Researcher: The target is CheW, a bacterial chemotaxis protein.

Its sequence is: MSEKNFSSNEIQLVVFKLGREEYGIGILQVQEIKRMTDITRVPHTPEYIKGVMNLRGSVLPVIDLKKRLSLPPQDYTDDTRIIIVKVEDITVGMIVDAVSEVAAVDSDHIEPPQTVVGGIAADYLTGVGKAENRLLILLNVEAIIGIGIGADTVKAG

The starting minibinder, 73 residues long, is: SFHLTTPDYIELADLFEQFAKAPPGEREGIARRALVLYRKQYPRQFRNPARLFMHDPADAERVIRMVEELANQ

The two are predicted to dock like this:
């Protein structure tokens, strides 16, 4: 019985940074990764909505992910990237401090999130994984963009 | 195509703010205008982006429910 097959137990993640911590989202949710581009501010929106961008003739909203997760702000740099994610029929850009790699993580090494991980409410997380000597915080993209039940519970502030 | 433009996103944010401030009797008209913009993005299946564009989650939830009711007739 082969239950720990390397390829059958792996989840592939796009690994990125917010501040000093590493985060992951499933590669299947990622459409592409772009450098910073012109983003048009939309008035009357929360601060975590950077604005909208034009992607090959289509306009999509862009989230400042550190602000969405209430993490300390940081100036944009040459490493800043926009991760374009698609969930159902919604496409959204997410600004991150850097994109590190695509990594495979053994699903057996992914633990459910505790109430708070890295200052982030568990509703925004799908788990915490270990790869080699690195801790990866796995994000719930649906909750981040506001189409999951967890988005309604983050208002406790 | 029928995707939302930059002015469409600006108008949608303004409509959500108007909804939050409007008396209950005026909210349906505002929600109907927002629904038109939503349907440009995803005419068969759409997600209400109020949670992205509104500061108060309770107001976002009210907009979402009104738009969904209007979409279902």
């Amino acid at each position: 019985m082969s239950e720990k097959n390397f390829s059958s137990n792996e989840i592939q993640l796009v690994v990125f940074k917010l501040g000093r911590e590493e985060y992951g989202i499933g590669i299947l949710q990622v459409q592409e990764i772009k450098r910073m581009t012109d983003i048009t501010r939309v008035p009357h929106t929360p601060e975590y909505i950077k604005g909208v961008m034009n992607l090959r003739g289509s306009v999509l909203p862009v989230i400042d992910l550190k602000k969405r997760l209430s993490l300390p702000p940081q100036d944009y740099t040459d490493d800043t990237r926009i991760i374009i994610v698609k969930v159902e029929d919604i496409t959204v850009g997410m600004i991150v401090d850097a994109v590190s790699e695509v990594a495979a993580v053994d699903s057996d090494h992914i633990e459910p999130p505790q109430t708070v991980v890295g200052g982030i409410a568990a509703d925004y997380l799908t788990g915490v994984g270990k790869a080699e000597n690195r801790l990866l915080i796995l994000l719930n993209v649906e909750a981040i963009i506001g189409i999951g039940i967890g988005a309604d519970t983050v208002k406790a502030g | 195509s029928f995707h939302l433009t930059t002015p469409d996103y600006i108008e949608l944010a303004d409509l959500f703010e108007q909804f939050a401030k409007a008396p209950p009797g005026e909210r349906e008209g505002i929600a109907r205008r927002a629904l038109v913009l939503y349907r440009k993005q995803y005419p068969r299946q759409f997600r209400n982006p109020a949670r992205l564009f509104m500061h108060d989650p309770a107001d976002a939830e009210r907009v979402i429910r009104m738009v969904e009711e209007l979409a279902n007739q």

Where does it sit?

Modeller: On a largely hydrophobic site that includes target I49, V52, V59, P61, I90 and I145, bordered by loops carrying H44 and the acidic E88, D89 and D152. The binder mainly uses helices 1 and 3. Structures and outcomes alike are computed rather than measured, with each effect reflecting how a prediction model rates the interface.

Researcher: What does R47→Q + F53→D do in binder helix 3?

Modeller: Predicted affinity is much lower, and no reliable pose emerges. Originally, R47 forms a salt bridge with target E88 and touches I90, while F53 rests against target T45 and I49. Putting a charge in the ring's place is probably costly, though the swaps are not separated.

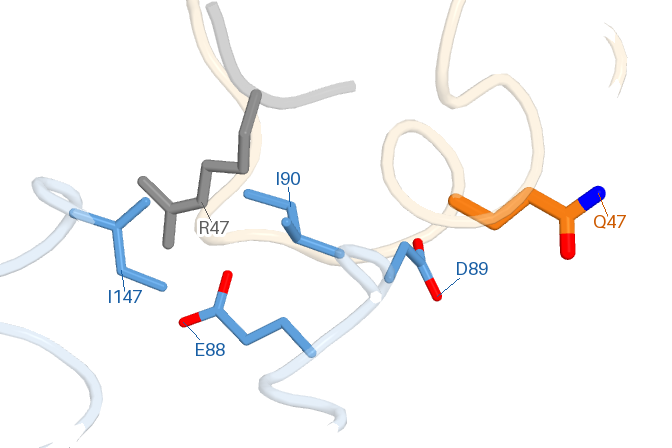
R47→Q overlaid on the earlier design's pose, with the old side chain gray, the new one orange and target E88, D89, I90 and I147 blue. Each close-up shows one of several predicted models, with close polar atoms joined by dashes; the description keeps to bonds found in a majority of the models.

Researcher: And N48→V, in the same helix?

Modeller: Predicted affinity is much higher, making this the best design so far. Asparagine has no stable partner, whereas valine meets target I90, plausibly a better match for that nonpolar side chain. Binder Q45 gains a hydrogen bond to the target's D89 backbone and binder F53 reaches target P61, although R47 loses target E88 and I90.

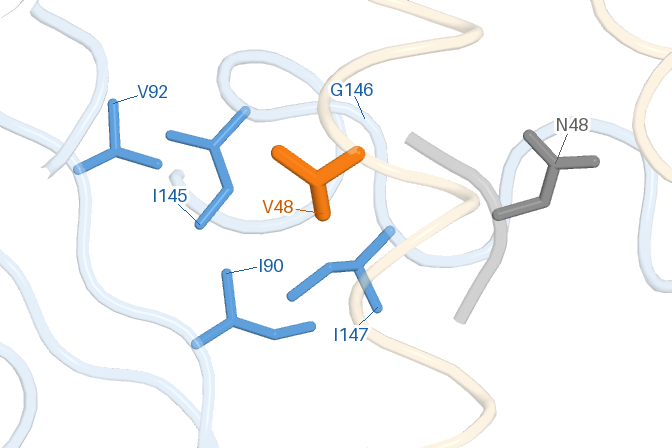
N48→V near target I90, V92 and I147, with the old binder overlaid on the new pose.

Researcher: Keeping V48, what about T6→V + Y42→G?

Modeller: The pair is predicted to be tolerated, with no gain, so it is not kept. In helix 1, valine retains threonine's contacts with target T40 and V52 and adds V59. Glycine in the loop gives up tyrosine's contact with target D89. The swaps could be individually neutral or could cancel.

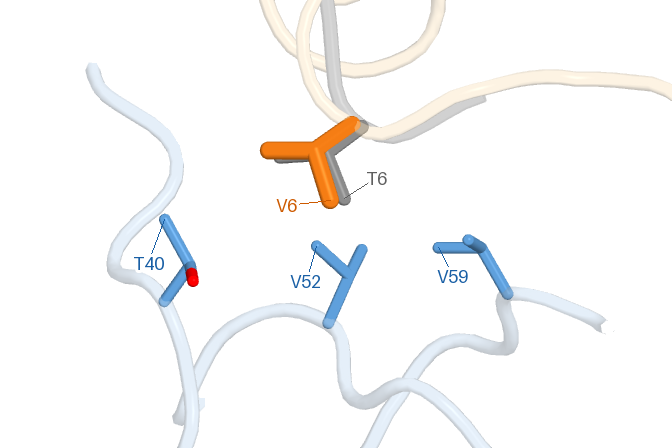
T6→V beside target T40, V52 and V59.

Researcher: How does E17→Y in helix 1 fare?

Modeller: Predicted affinity is about the same, and E17 stays. Both side chains lie against target H44, suggesting that the negative charge is dispensable here.

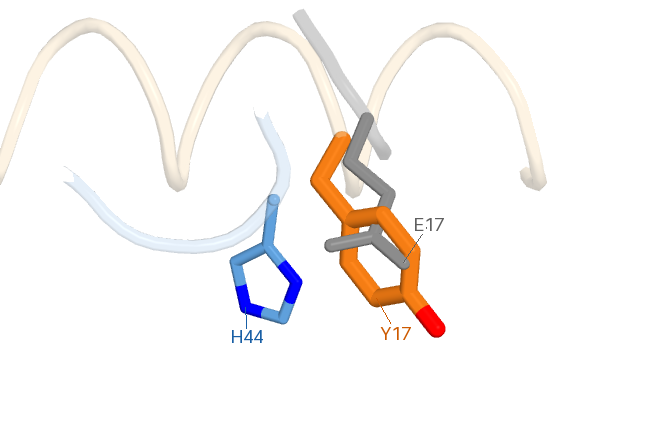
E17→Y beside target H44.

Researcher: And E17→I?

Modeller: That is predicted to be strongly damaging. Isoleucine also lies against target H44, so the contacts do not explain it. Unlike glutamate and tyrosine, it branches next to the backbone, which may suit this helical position poorly.

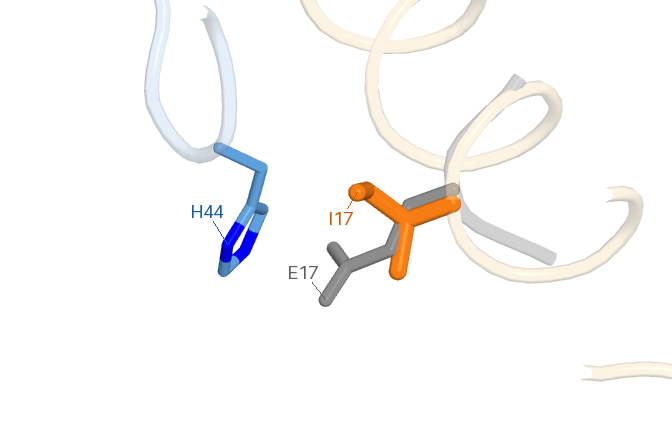
E17→I beside target H44.

Researcher: What happens with A13→Y + F53→D?

Modeller: The predicted effect is strongly negative, and the mutant cannot be placed reliably. A13 in helix 1 grazes the target loop from V42 to T45, where tyrosine may not fit. Aspartate removes the ring covering target T45, I49 and P61. Both mutants containing it fare badly, but neither isolates it.

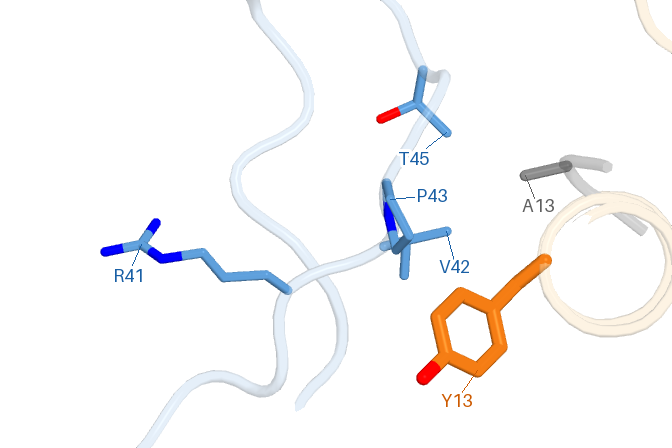
A13→Y near target R41, V42, P43 and T45.

Researcher: What about L4→V, in the loop before helix 1?

Modeller: Predicted affinity is lower. Either residue only brushes target V59, so the contacts offer no clear reason.

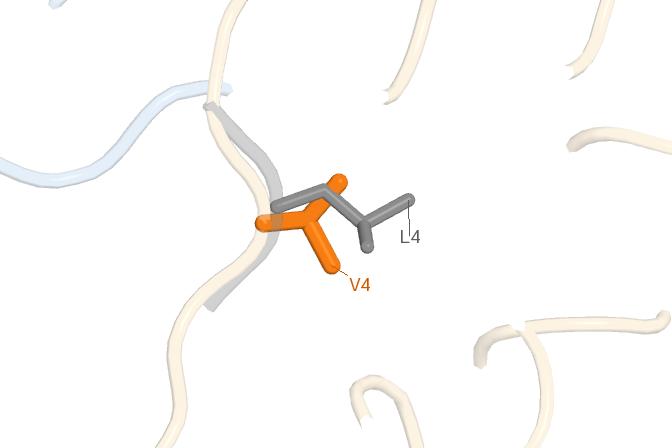
L4→V, with no target residue near enough to be drawn.

Researcher: And L4→F + Y9→L?

Modeller: Together they are predicted to be very damaging. Position 4 still just skims target V59. Y9 in helix 1 spans target V52, V59 and P61, while leucine reaches only V52. Reduced coverage of that hydrophobic patch may contribute, even though binder L52 picks up target I63.

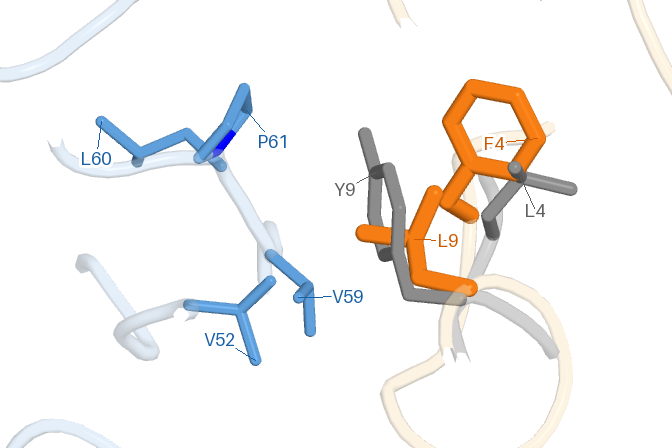
Y9→L + L4→F near target V52, V59, L60 and P61.

Researcher: How about D14→L + R44→Y?

Modeller: Predicted affinity is far lower. D14 in helix 1 lightly touches target H44, and leucine adds only a glancing contact with target P43. In helix 3, tyrosine loses arginine's salt bridge to target E88 and finds no lasting partner. Either swap could be responsible.

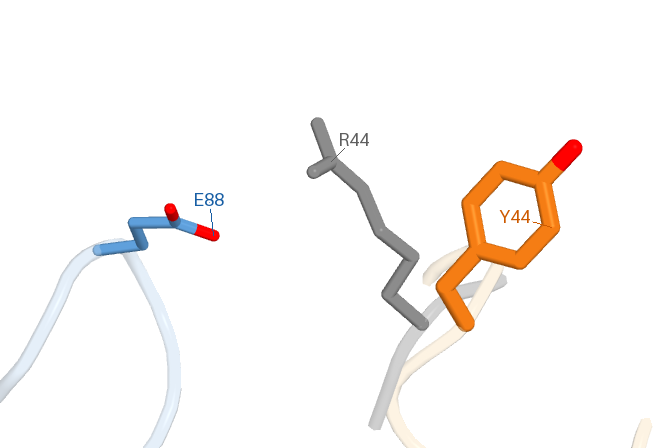
R44→Y near target E88.

Researcher: What does L4→I + R51→T give?

Modeller: A strongly negative predicted effect. Position 4 remains marginal against target V59. R51 in helix 3 lies along target G146 and I149 and hydrogen-bonds to the G146 backbone. Threonine still touches G146 but loses the rest, probably because it is too short, though its share of the effect is unknown.

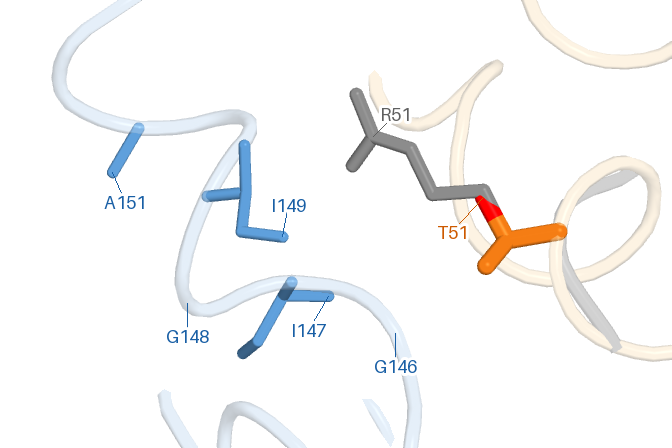
R51→T near target G146, I147, I149 and A151.

Researcher: And V48→F + F53→M?

Modeller: Predicted affinity is much lower. F48 extends beyond valine's partner, target I90, to P61, V92 and I147, but M53 keeps only target T45, losing I49 and P61. Binder L52 gains target P61, while I10 loses target P43 and R51 loses its hydrogen bond to target G146. Added contact in one place may come at the expense of the wider fit.

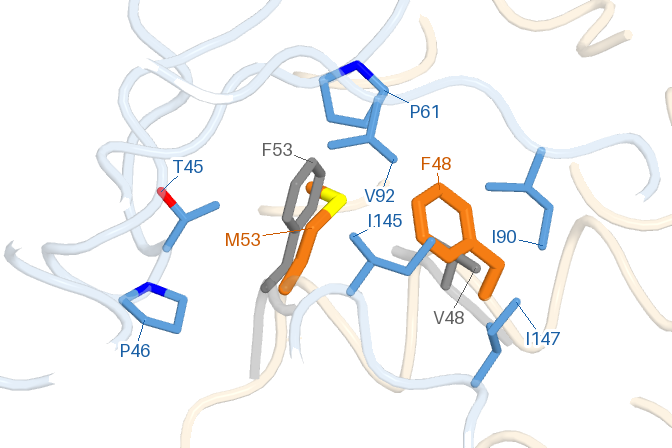
V48→F + F53→M near target T45, P61, I90, V92 and I147.

Researcher: What about D14→I + E61→A?

Modeller: This mutant is predicted to be highly damaging. Isoleucine grazes target P43 as well as H44, and alanine in helix 4 loses glutamate's faint contact with target G150. Such small contact changes leave the large drop unexplained.

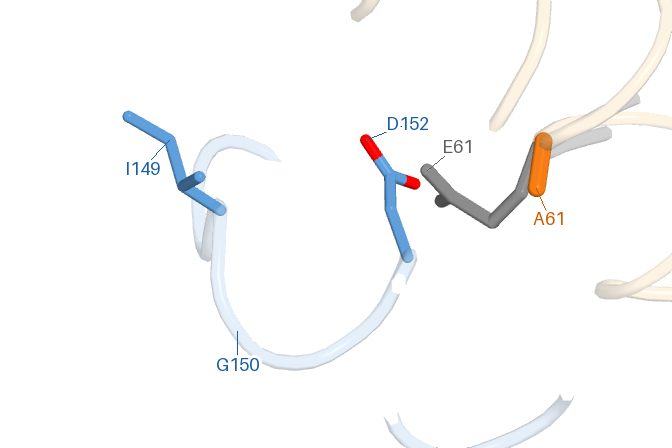
E61→A near target I149, G150 and D152.

Researcher: How does Y9→L + Q45→R compare?

Modeller: Its predicted affinity is far lower. In helix 3, arginine trades glutamine's hydrogen bond to the target D89 backbone for a salt bridge with that residue, still touching target I90. L9 holds only target V59, losing V52 and P61, although binder F2 now reaches P61. Both L9 mutants point to a need for the ring, without proving it.

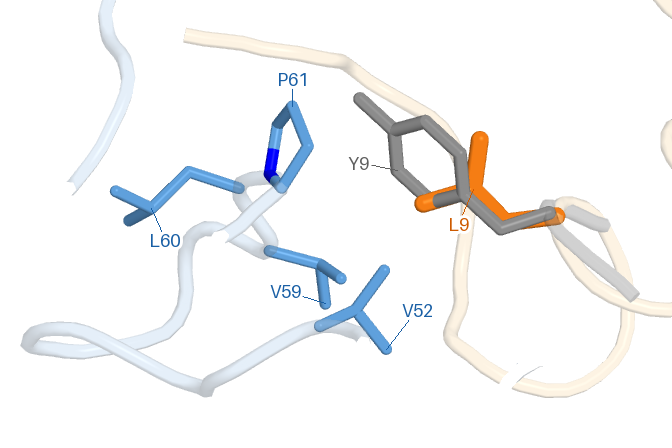
Y9→L near target V52, V59, L60 and P61.

Researcher: And R51→I + L52→F, both in helix 3?

Modeller: The predicted effect is strongly negative, with no dependable pose. Isoleucine cannot supply arginine's side-chain hydrogen bond to target G146. L52 makes a backbone hydrogen bond to target Y48 and nestles against target I49 and I145, where phenylalanine may be too bulky.

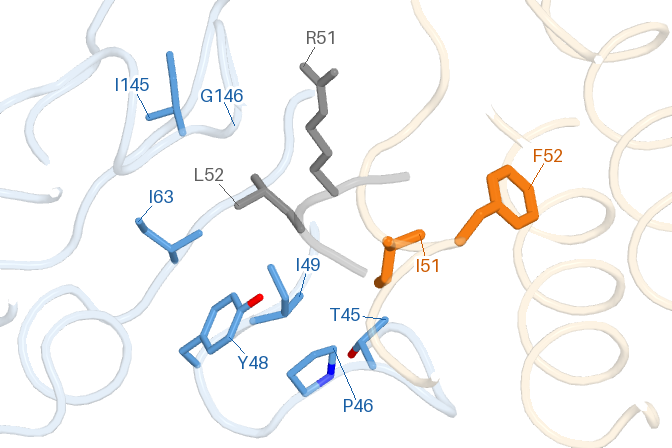
R51→I + L52→F overlaid on the earlier design's pose, near target Y48, I49, I145 and G146.

Researcher: What does A13→I + R44→Y do?

Modeller: Predicted affinity is much lower, and the binder's placement is uncertain. Isoleucine may crowd the target's V42 to T45 loop, which alanine just reaches, and tyrosine cannot form the salt bridge to target E88. Their contributions cannot be told apart.

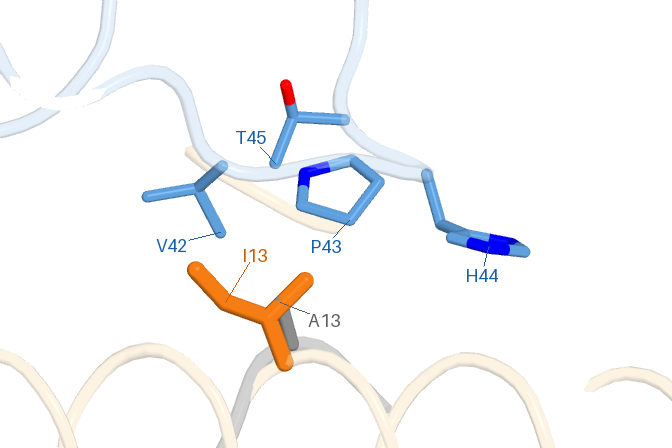
A13→I near target V42, P43, H44 and T45.

Researcher: And F53→I?

Modeller: That single swap is predicted to be severely damaging and leaves no trustworthy pose. Hydrophobicity alone seems insufficient against target T45, I49 and P61. A preference for the broad, flat ring would also fit the aspartate and methionine mutants.

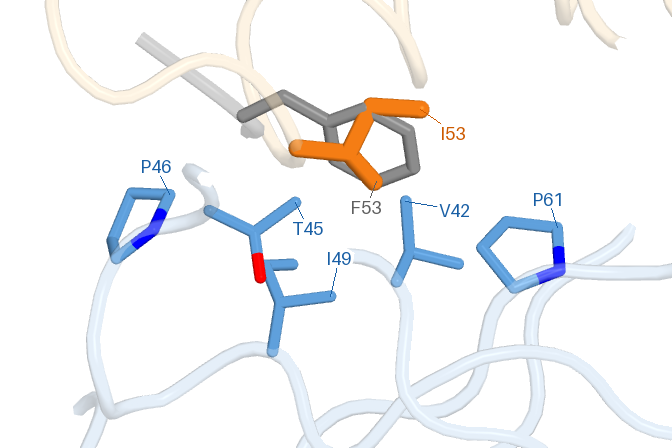
F53→I near target V42, T45, P46, I49 and P61.

Researcher: What about Y42→T + R44→M?

Modeller: The pair is predicted to be advantageous, and this becomes the best design so far. Threonine keeps tyrosine's contact with target D89 and adds a hydrogen bond to it. Methionine gives up the salt bridge to target E88 and settles against target I90, I147 and D152. A small hydroxyl by the acid and a flexible nonpolar chain by the isoleucines both make chemical sense, but neither earns the credit alone. Elsewhere, binder D14 hydrogen-bonds to target H44, binder R47 touches target A151 and binder E61 bonds to its backbone, while L52 loses target I49.

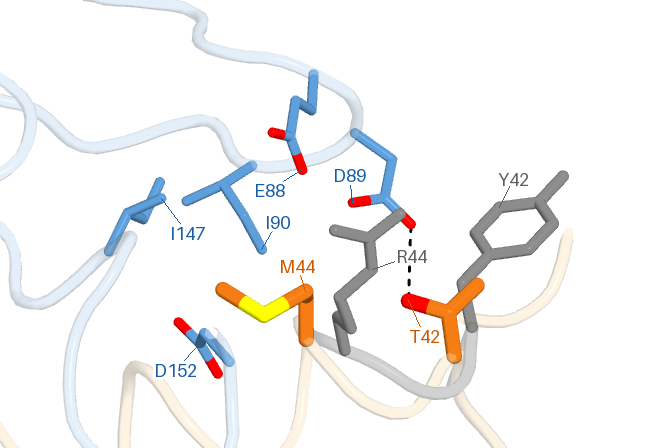
R44→M + Y42→T near target E88, D89, I90, I147 and D152.

Researcher: With those kept, how does the loop swap H55→N fare?

Modeller: Predicted affinity is essentially unchanged, so H55 stays. Histidine rests on target T45 and P46, whereas asparagine only brushes P46, suggesting that this contact matters little. The hydrogen bond to target H44 passes from binder D14 to E17.

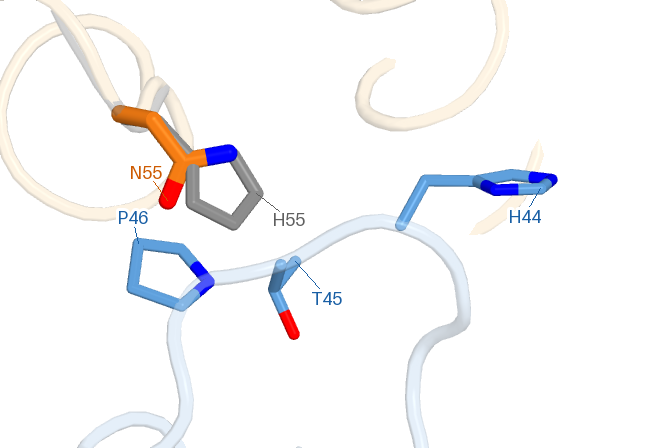
H55→N near target H44, T45 and P46.

Researcher: Which design ranks highest overall?

Modeller: The one carrying Y42→T + R44→M + N48→V. Its predicted affinity is much higher than the starting design's, and its interface is modelled with confidence.

Its sequence is: SFHLTTPDYIELADLFEQFAKAPPGEREGIARRALVLYRKQTPMQFRVPARLFMHDPADAERVIRMVEELANQ

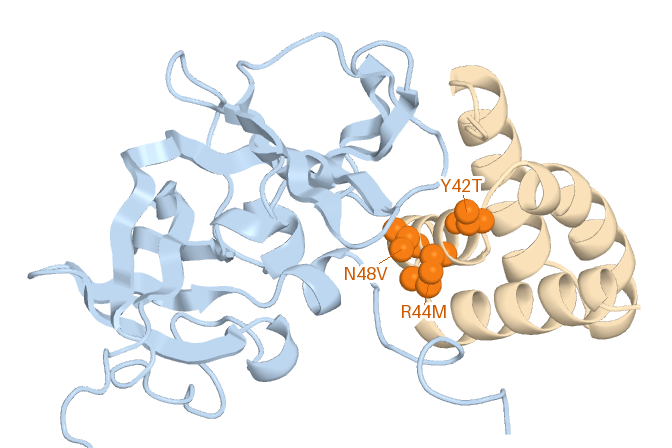
The whole final complex, with the target pale blue, the binder pale orange and side chains that differ from the start as orange spheres.

Researcher: What does this target want from a binder?

Modeller: The predictions favor well-fitted hydrophobic side chains with polar partners around them. The clearest cases are valine at binder position 48, against target I90 and I147, and phenylalanine at 53, across target T45, I49 and P61. Paired swaps also support tyrosine at 9 over target V52, V59 and P61, methionine at 44 beside target I90, and leucine at 52 on target I145. At the rim, they suggest threonine at 42 for target D89 and a long arginine at 51 for the target's G146 backbone and D152.

In the binder, the predictions argue against isoleucine at 17 or 53 and valine at 4. Less directly, they disfavor bulk at 13, 48 or 52, a charge at 53, shorter side chains at 9 or 51, and nonpolar replacements for D14.